Student: How does a small protein grip a site that mixes charged side chains, hydrophobic patches and the exposed edge of a strand? The target is a peptidase A2 domain-containing protein from Chloroflexota, and the binder is a 94-residue minibinder.

Target sequence: MFLKVLVHSSGHPDITRNIRAKLDTGADVSAIPASLAKELGLRPESQLLVEGYDLNLVTLHTYYIALVVAQVRFRRLEVITFPEEYVLLGRDALNHFYARMNGPALTFDLSTSPL

Starting binder: GSPRVLSIRRLKGFDSPLVAAYNVTIIDPDDGELVSAAVRALKSISPDAAARLILKKYRDLLPPEKQKAAEKEKEAIRKDIKAKFEALKAKEAQ

Tutor: It has to pair backbone with backbone, cover nonpolar surface and accommodate the charges. Here the binder's third strand, around Leu34 and Ser36, pairs with the target between Arg73 and Glu78. Its first strand and the following loop reach target Asp28, Val29 and Leu48. All the structures and outcomes we discuss are computational predictions, plausible but not measured by experiment.

Student: Each candidate is compared with the incumbent, the best design so far. What does P63D do?

Tutor: The modelled interface deteriorates sharply. Binder Pro63 lies in a loop against target Arg75, and with aspartate there the binder has no reliable placement. An acid beside arginine sounds attractive, but proline also restricts the backbone, and that shape may matter more.

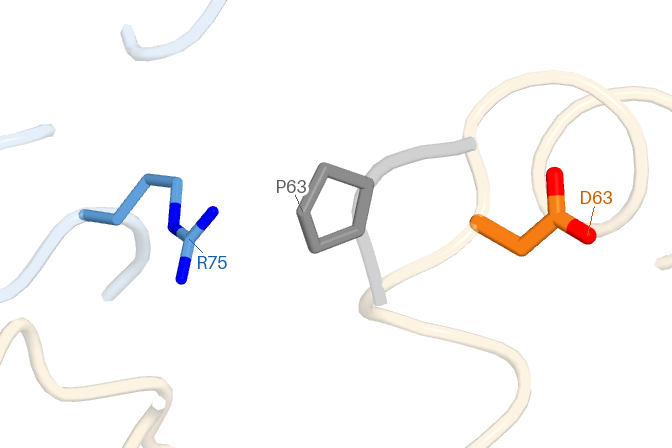
P63D beside target Arg75, with the old side chain in gray, the new one in orange and target residues in blue. In every panel, a dashed line is a polar contact in that particular model; the text follows the consensus of the predictions, so the two can differ.

Student: And D15T, in the loop after the first strand?

Tutor: It is predicted to be tolerated, with essentially no change. Binder Asp15 only grazes target Leu49 and Leu57, and threonine still brushes Leu49. The charge seems to contribute little at this fringe. The incumbent stays.

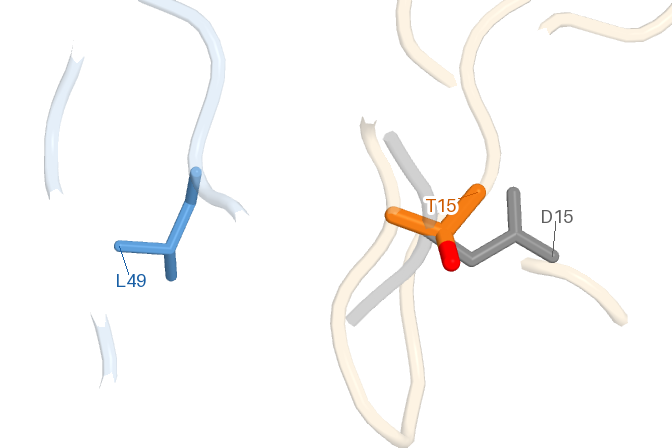
D15T with target Leu49.

Student: What about its neighbor, with F14L?

Tutor: That candidate is predicted to bind far more weakly. Binder Phe14 rests against target Asp28, Val29, Leu48 and Val50, whereas the leucine version finds no dependable pose. Leucine is hydrophobic too, but probably lacks the breadth to cover this mostly nonpolar patch.

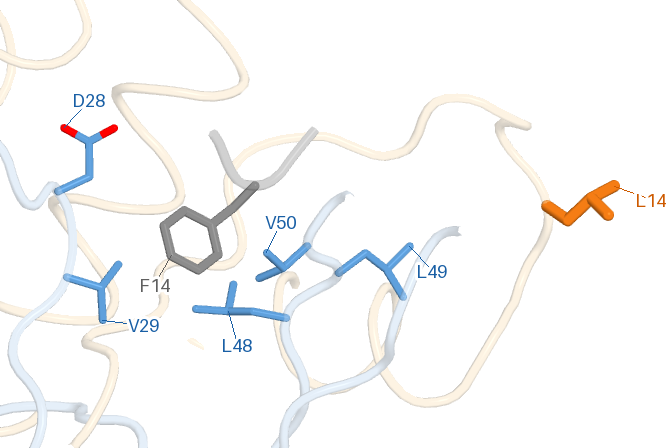
F14L overlaid on the incumbent's pose, with target Asp28, Val29, Leu48, Leu49 and Val50.

Student: How does L6V fare, in the first strand?

Tutor: The modelled interface improves. Binder Leu6 leans on target His96, which the shorter valine hardly reaches. Elsewhere, binder Pro17 gains contact with target Leu57, while binder Thr25 loses its hydrogen bond to His96. These exchanges do not clearly explain the gain, though valine's preference for strands may help. This candidate becomes the incumbent, and Val6 is carried forward.

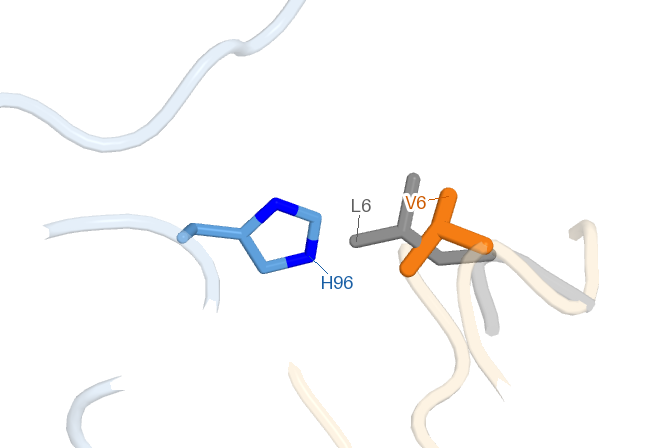
L6V with target His96.

Student: What happens with S36N in the third strand?

Tutor: It is predicted to be severely damaging. Binder Ser36 touches target Phe74 and makes backbone hydrogen bonds with Arg76 and Glu78. With asparagine, the model cannot settle on a complex. Asparagine has the same backbone groups, so the lost pairing is not readily explained, although its larger side chain may fit poorly in this particular design.

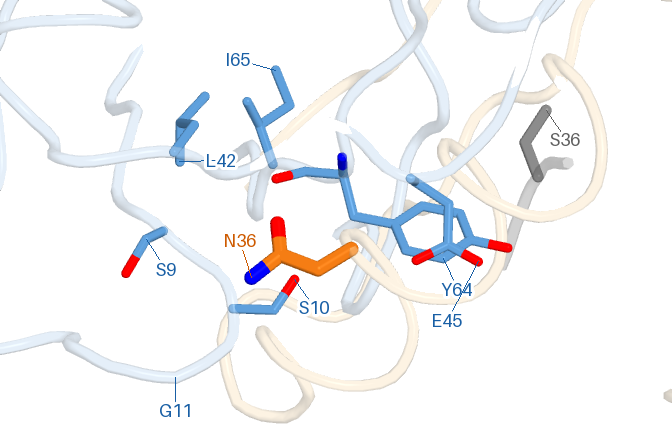
S36N overlaid on the incumbent's pose, with target residues including Leu42, Glu45, Tyr64 and Ile65.

Student: Suppose we combine L11Q+A37R+L62V.

Tutor: The result is far inferior by the score, and its docking is uncertain. In the incumbent, binder Leu11 covers target Asp28 and Val29, Ala37 meets Tyr64, and Leu62 skims Arg75. Making the first two polar could spoil nonpolar packing, but we cannot assign blame among simultaneous mutations.

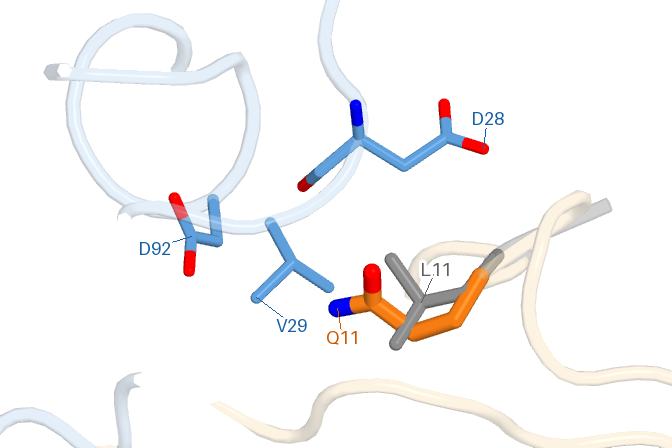
L11Q with target Asp28, Val29 and Asp92.

Student: What does R9L do to the first strand?

Tutor: The modelled interaction gets much weaker, leaving no trustworthy pose. Binder Arg9 forms a salt bridge with target Asp28 and a hydrogen bond to its backbone. It also lies against target Arg91, despite their shared positive charge. Leucine removes that repulsion but can make neither polar link.

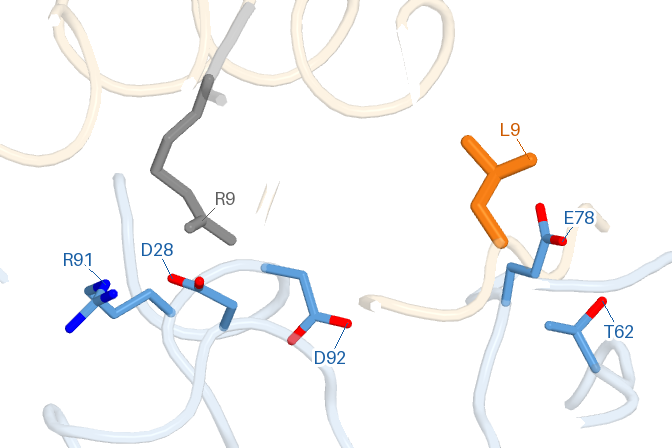
R9L overlaid on the incumbent's pose, with target residues including Asp28, Arg91 and Asp92.

Student: And reversing the charge with R9E?

Tutor: That is also predicted to be highly damaging, with no well-defined complex. Glutamate could in principle pair with target Arg91, but it would face Asp28, the arginine's former partner, with Asp92 nearby. Those acids plausibly outweigh any attraction.

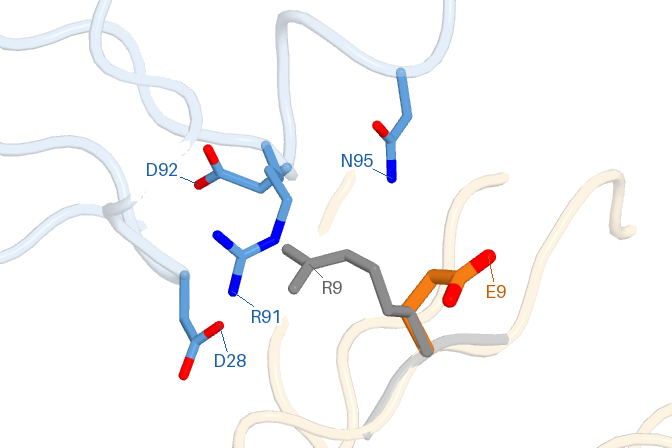
R9E with target Asp28, Arg91, Asp92 and Asn95.

Student: How about an aromatic ring, R9F?

Tutor: Predicted binding is much weaker, and the binder's position is again unresolved. Phenylalanine offers a flat packing surface, but in this incumbent that apparently does not make up for losing the arginine's links to target Asp28.

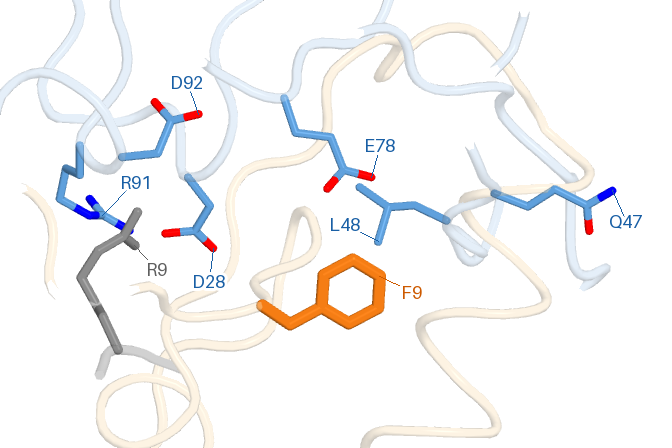
R9F overlaid on the incumbent's pose, with target residues including Asp28, Arg91 and Asp92.

Student: What comes of S7N in the same strand?

Tutor: The modelled interface deteriorates badly, and no convincing pose remains. Binder Ser7 has no consistent contact with the target, so contacts do not explain this. Asparagine's lower preference for strands is one possible reason.

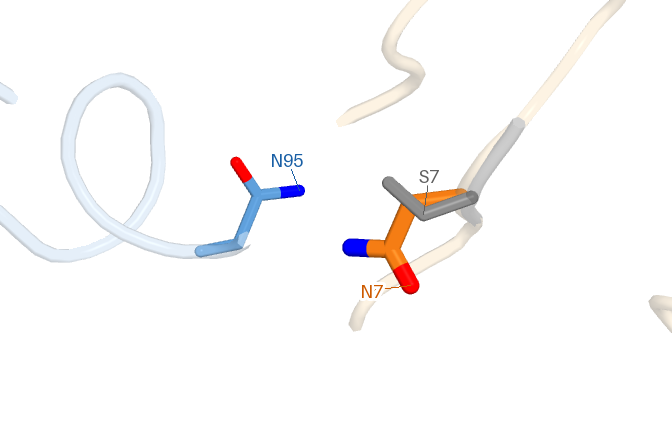
S7N overlaid on the incumbent's pose, with target Asn95.

Student: Back at position 9, what about R9I?

Tutor: It is far inferior by the score and cannot be placed reliably. Isoleucine suits strands, but its side chain offers target Asp28 neither charge nor a hydrogen bond. In this incumbent, Arg9 seems to be an anchor that is hard to replace by a single mutation.

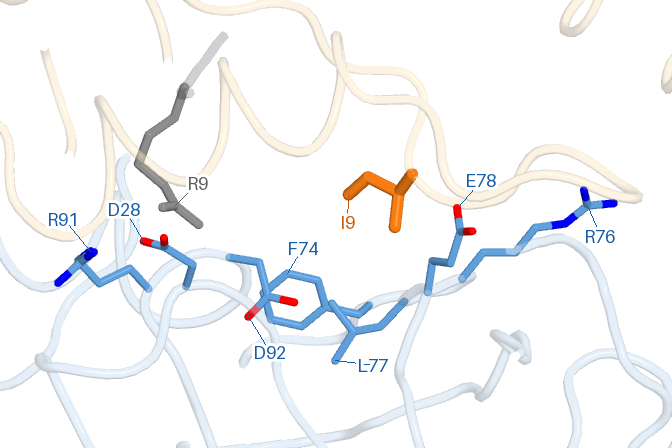
R9I overlaid on the incumbent's pose, with target residues including Asp28, Arg91 and Asp92.

Student: How does A38E turn out, in the third strand?

Tutor: It is predicted to bind far more weakly. Binder Ala38 makes a backbone hydrogen bond to target Glu78, while the glutamate version has no secure pose. The likely difficulty is that the mutation brings a negative charge to an already acidic spot.

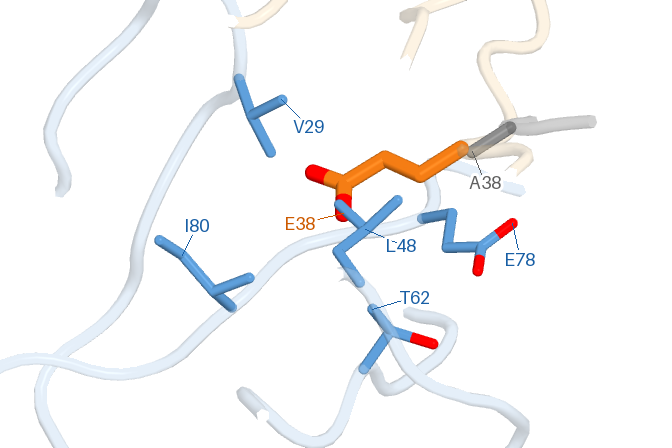
A38E overlaid on the incumbent's pose, with target residues including Val29, Leu48 and Glu78.

Student: And V6I+E33R+S36D together?

Tutor: The modelled interaction weakens greatly, with no clear docking arrangement. Binder Glu33 has a salt bridge to target Arg73, which arginine would turn into repulsion. Aspartate at 36 adds charge where serine meets target Phe74, and isoleucine enlarges Val6 at its faint contact with His96. The charge changes are plausible culprits, but neither is isolated.

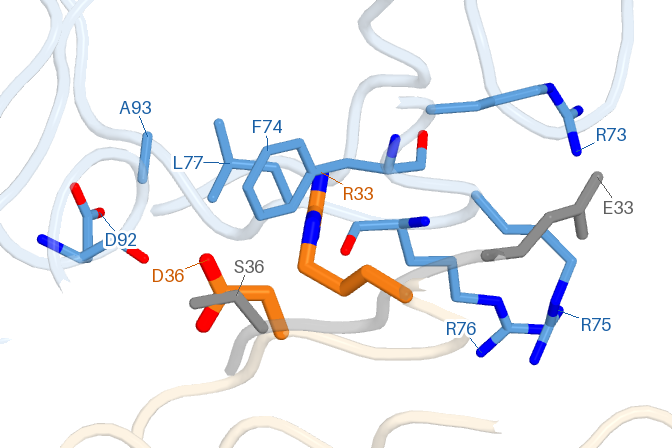
E33R and S36D overlaid on the incumbent's pose, with target residues including Arg73, Phe74, Arg75 and Asp92.

Student: What is the outcome of S7Y+D15H+L61Q?

Tutor: The combination is predicted to be very damaging, and the complex becomes uncertain. Binder Ser7 and Asp15 have little direct contact to lose. Leu61, in the binder's first helix, sits against target Tyr64 and makes a backbone hydrogen bond to Arg75. Glutamine might weaken that packing, though the other mutations could contribute too.

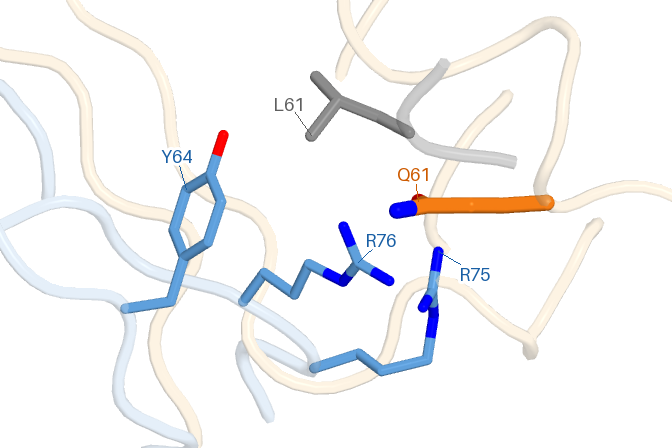
L61Q overlaid on the incumbent's pose, with target Tyr64, Arg75 and Arg76.

Student: What about E33D+L34P+A38S, all in the third strand?

Tutor: The modelled interface deteriorates drastically and has no credible pose. Binder Leu34 nestles against target Val72, Phe74 and His96, and pairs its backbone with Arg73 and Arg75. Proline lacks the backbone NH used in strand pairing, making it the natural suspect. Still, aspartate shortens the reach toward target Arg73 and serine adds polarity near Glu78, so the cause remains open.

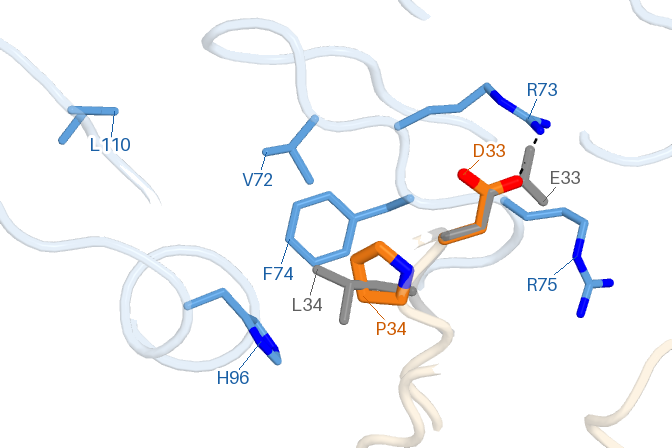
E33D and L34P with target residues including Val72, Arg73, Phe74, Arg75 and His96.

Student: How does A37F compare in that strand?

Tutor: It is predicted to bind much more tightly. Binder Ala37 already touches target Tyr64, and phenylalanine keeps that partner, presumably covering more of its ring. Binder Glu33 gains a salt bridge to target Arg75, and binder Lys57 gains one to Glu78. Some contacts go, including binder Pro17 with target Leu57 and those of binder Val35 and the Leu61 backbone with Arg75. This is the new incumbent, carrying Val6 and Phe37.

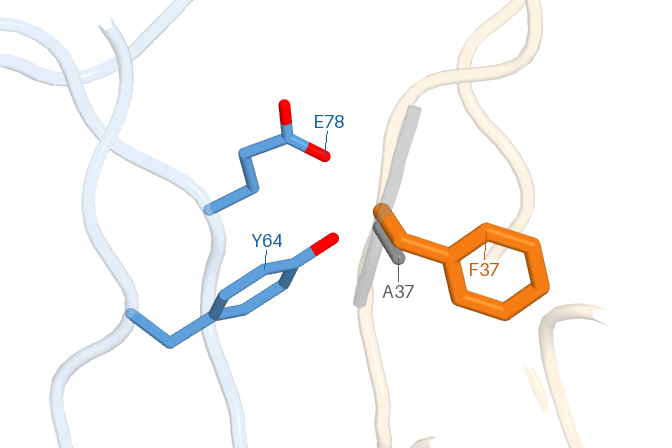
A37F with target Tyr64 and Glu78.

Student: And R9F+S36N+A38K on that incumbent?

Tutor: The combination is predicted to be advantageous, and all three mutations are kept. Binder Phe9 gives up the arginine's polar links but lies against target Asp28, Arg91, Asp92 and Asn95. Asn36 retains the strand pairing and Phe74 contact, adding contact with target Leu77 and a hydrogen bond to the Glu78 backbone. Lys38 keeps alanine's contacts with target Leu48 and Glu78, reaches Val29, bonds to the Glu78 backbone and forms a salt bridge with Asp92.

Elsewhere, the backbone of binder Lys12 now bonds to target Asp28 and Leu11 reaches Leu48, while losses include the bridge from binder Lys57 to target Glu78. R9F and S36N were each damaging alone, before Phe37 arrived, so their effects appear to depend on context. Lys38 may supply positive charge lost with Arg9, but no candidate isolates its role.

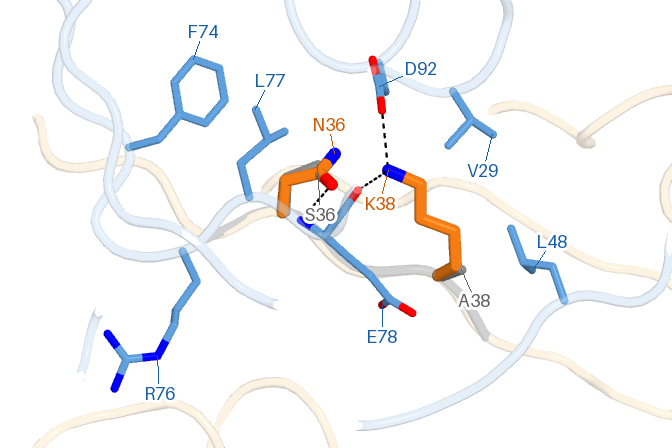
S36N and A38K with target residues including Val29, Phe74, Leu77, Glu78 and Asp92.

Student: Which design is best overall?

Tutor: This last one, L6V+R9F+S36N+A37F+A38K, has a confidently modelled interface and is far superior to the start by the score.

Final binder: GSPRVVSIFRLKGFDSPLVAAYNVTIIDPDDGELVNFKVRALKSISPDAAARLILKKYRDLLPPEKQKAAEKEKEAIRKDIKAKFEALKAKEAQ

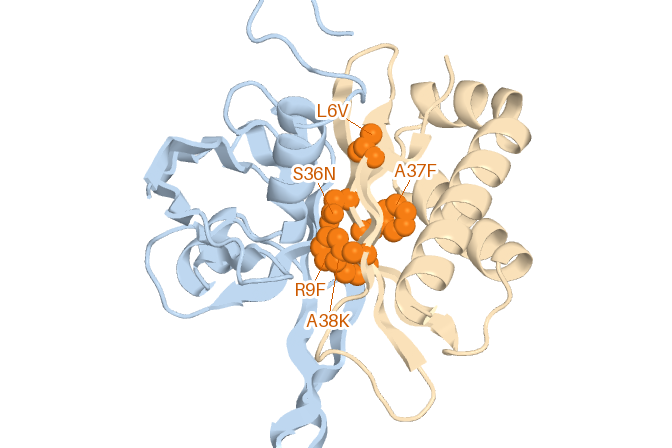
The final complex, with the target in pale blue, the binder in pale orange and side chains that differ from the start as orange spheres.

Student: So what does this target want from a binder?

Tutor: The predictions favor a strand paired with the target from Arg73 to Glu78. Along that binder strand, they favor an acid at 33 for Arg73 and Arg75, leucine at 34 for Val72 and Phe74, and an aromatic ring at 37 for Tyr64, the clearest gain from a single mutation. Around it, they favor binder Leu11 and Phe14 over the target's Val29 and Leu48 patch, Leu61 against Tyr64, Pro63 against Arg75, and valine over leucine at 6.

Positions 9, 36 and 38 are best treated as a set. Arginine, serine and alanine work together in the model, while phenylalanine, asparagine and lysine do better alongside Phe37. Both sets bring a positive charge to the target's acidic region around Asp28 and Asp92.

The predictions argue against acids at binder positions 9, 38 and 63, leucine at 14, asparagine at 7, and removing Arg9 without compensation. Proline in the pairing strand is probably best avoided too.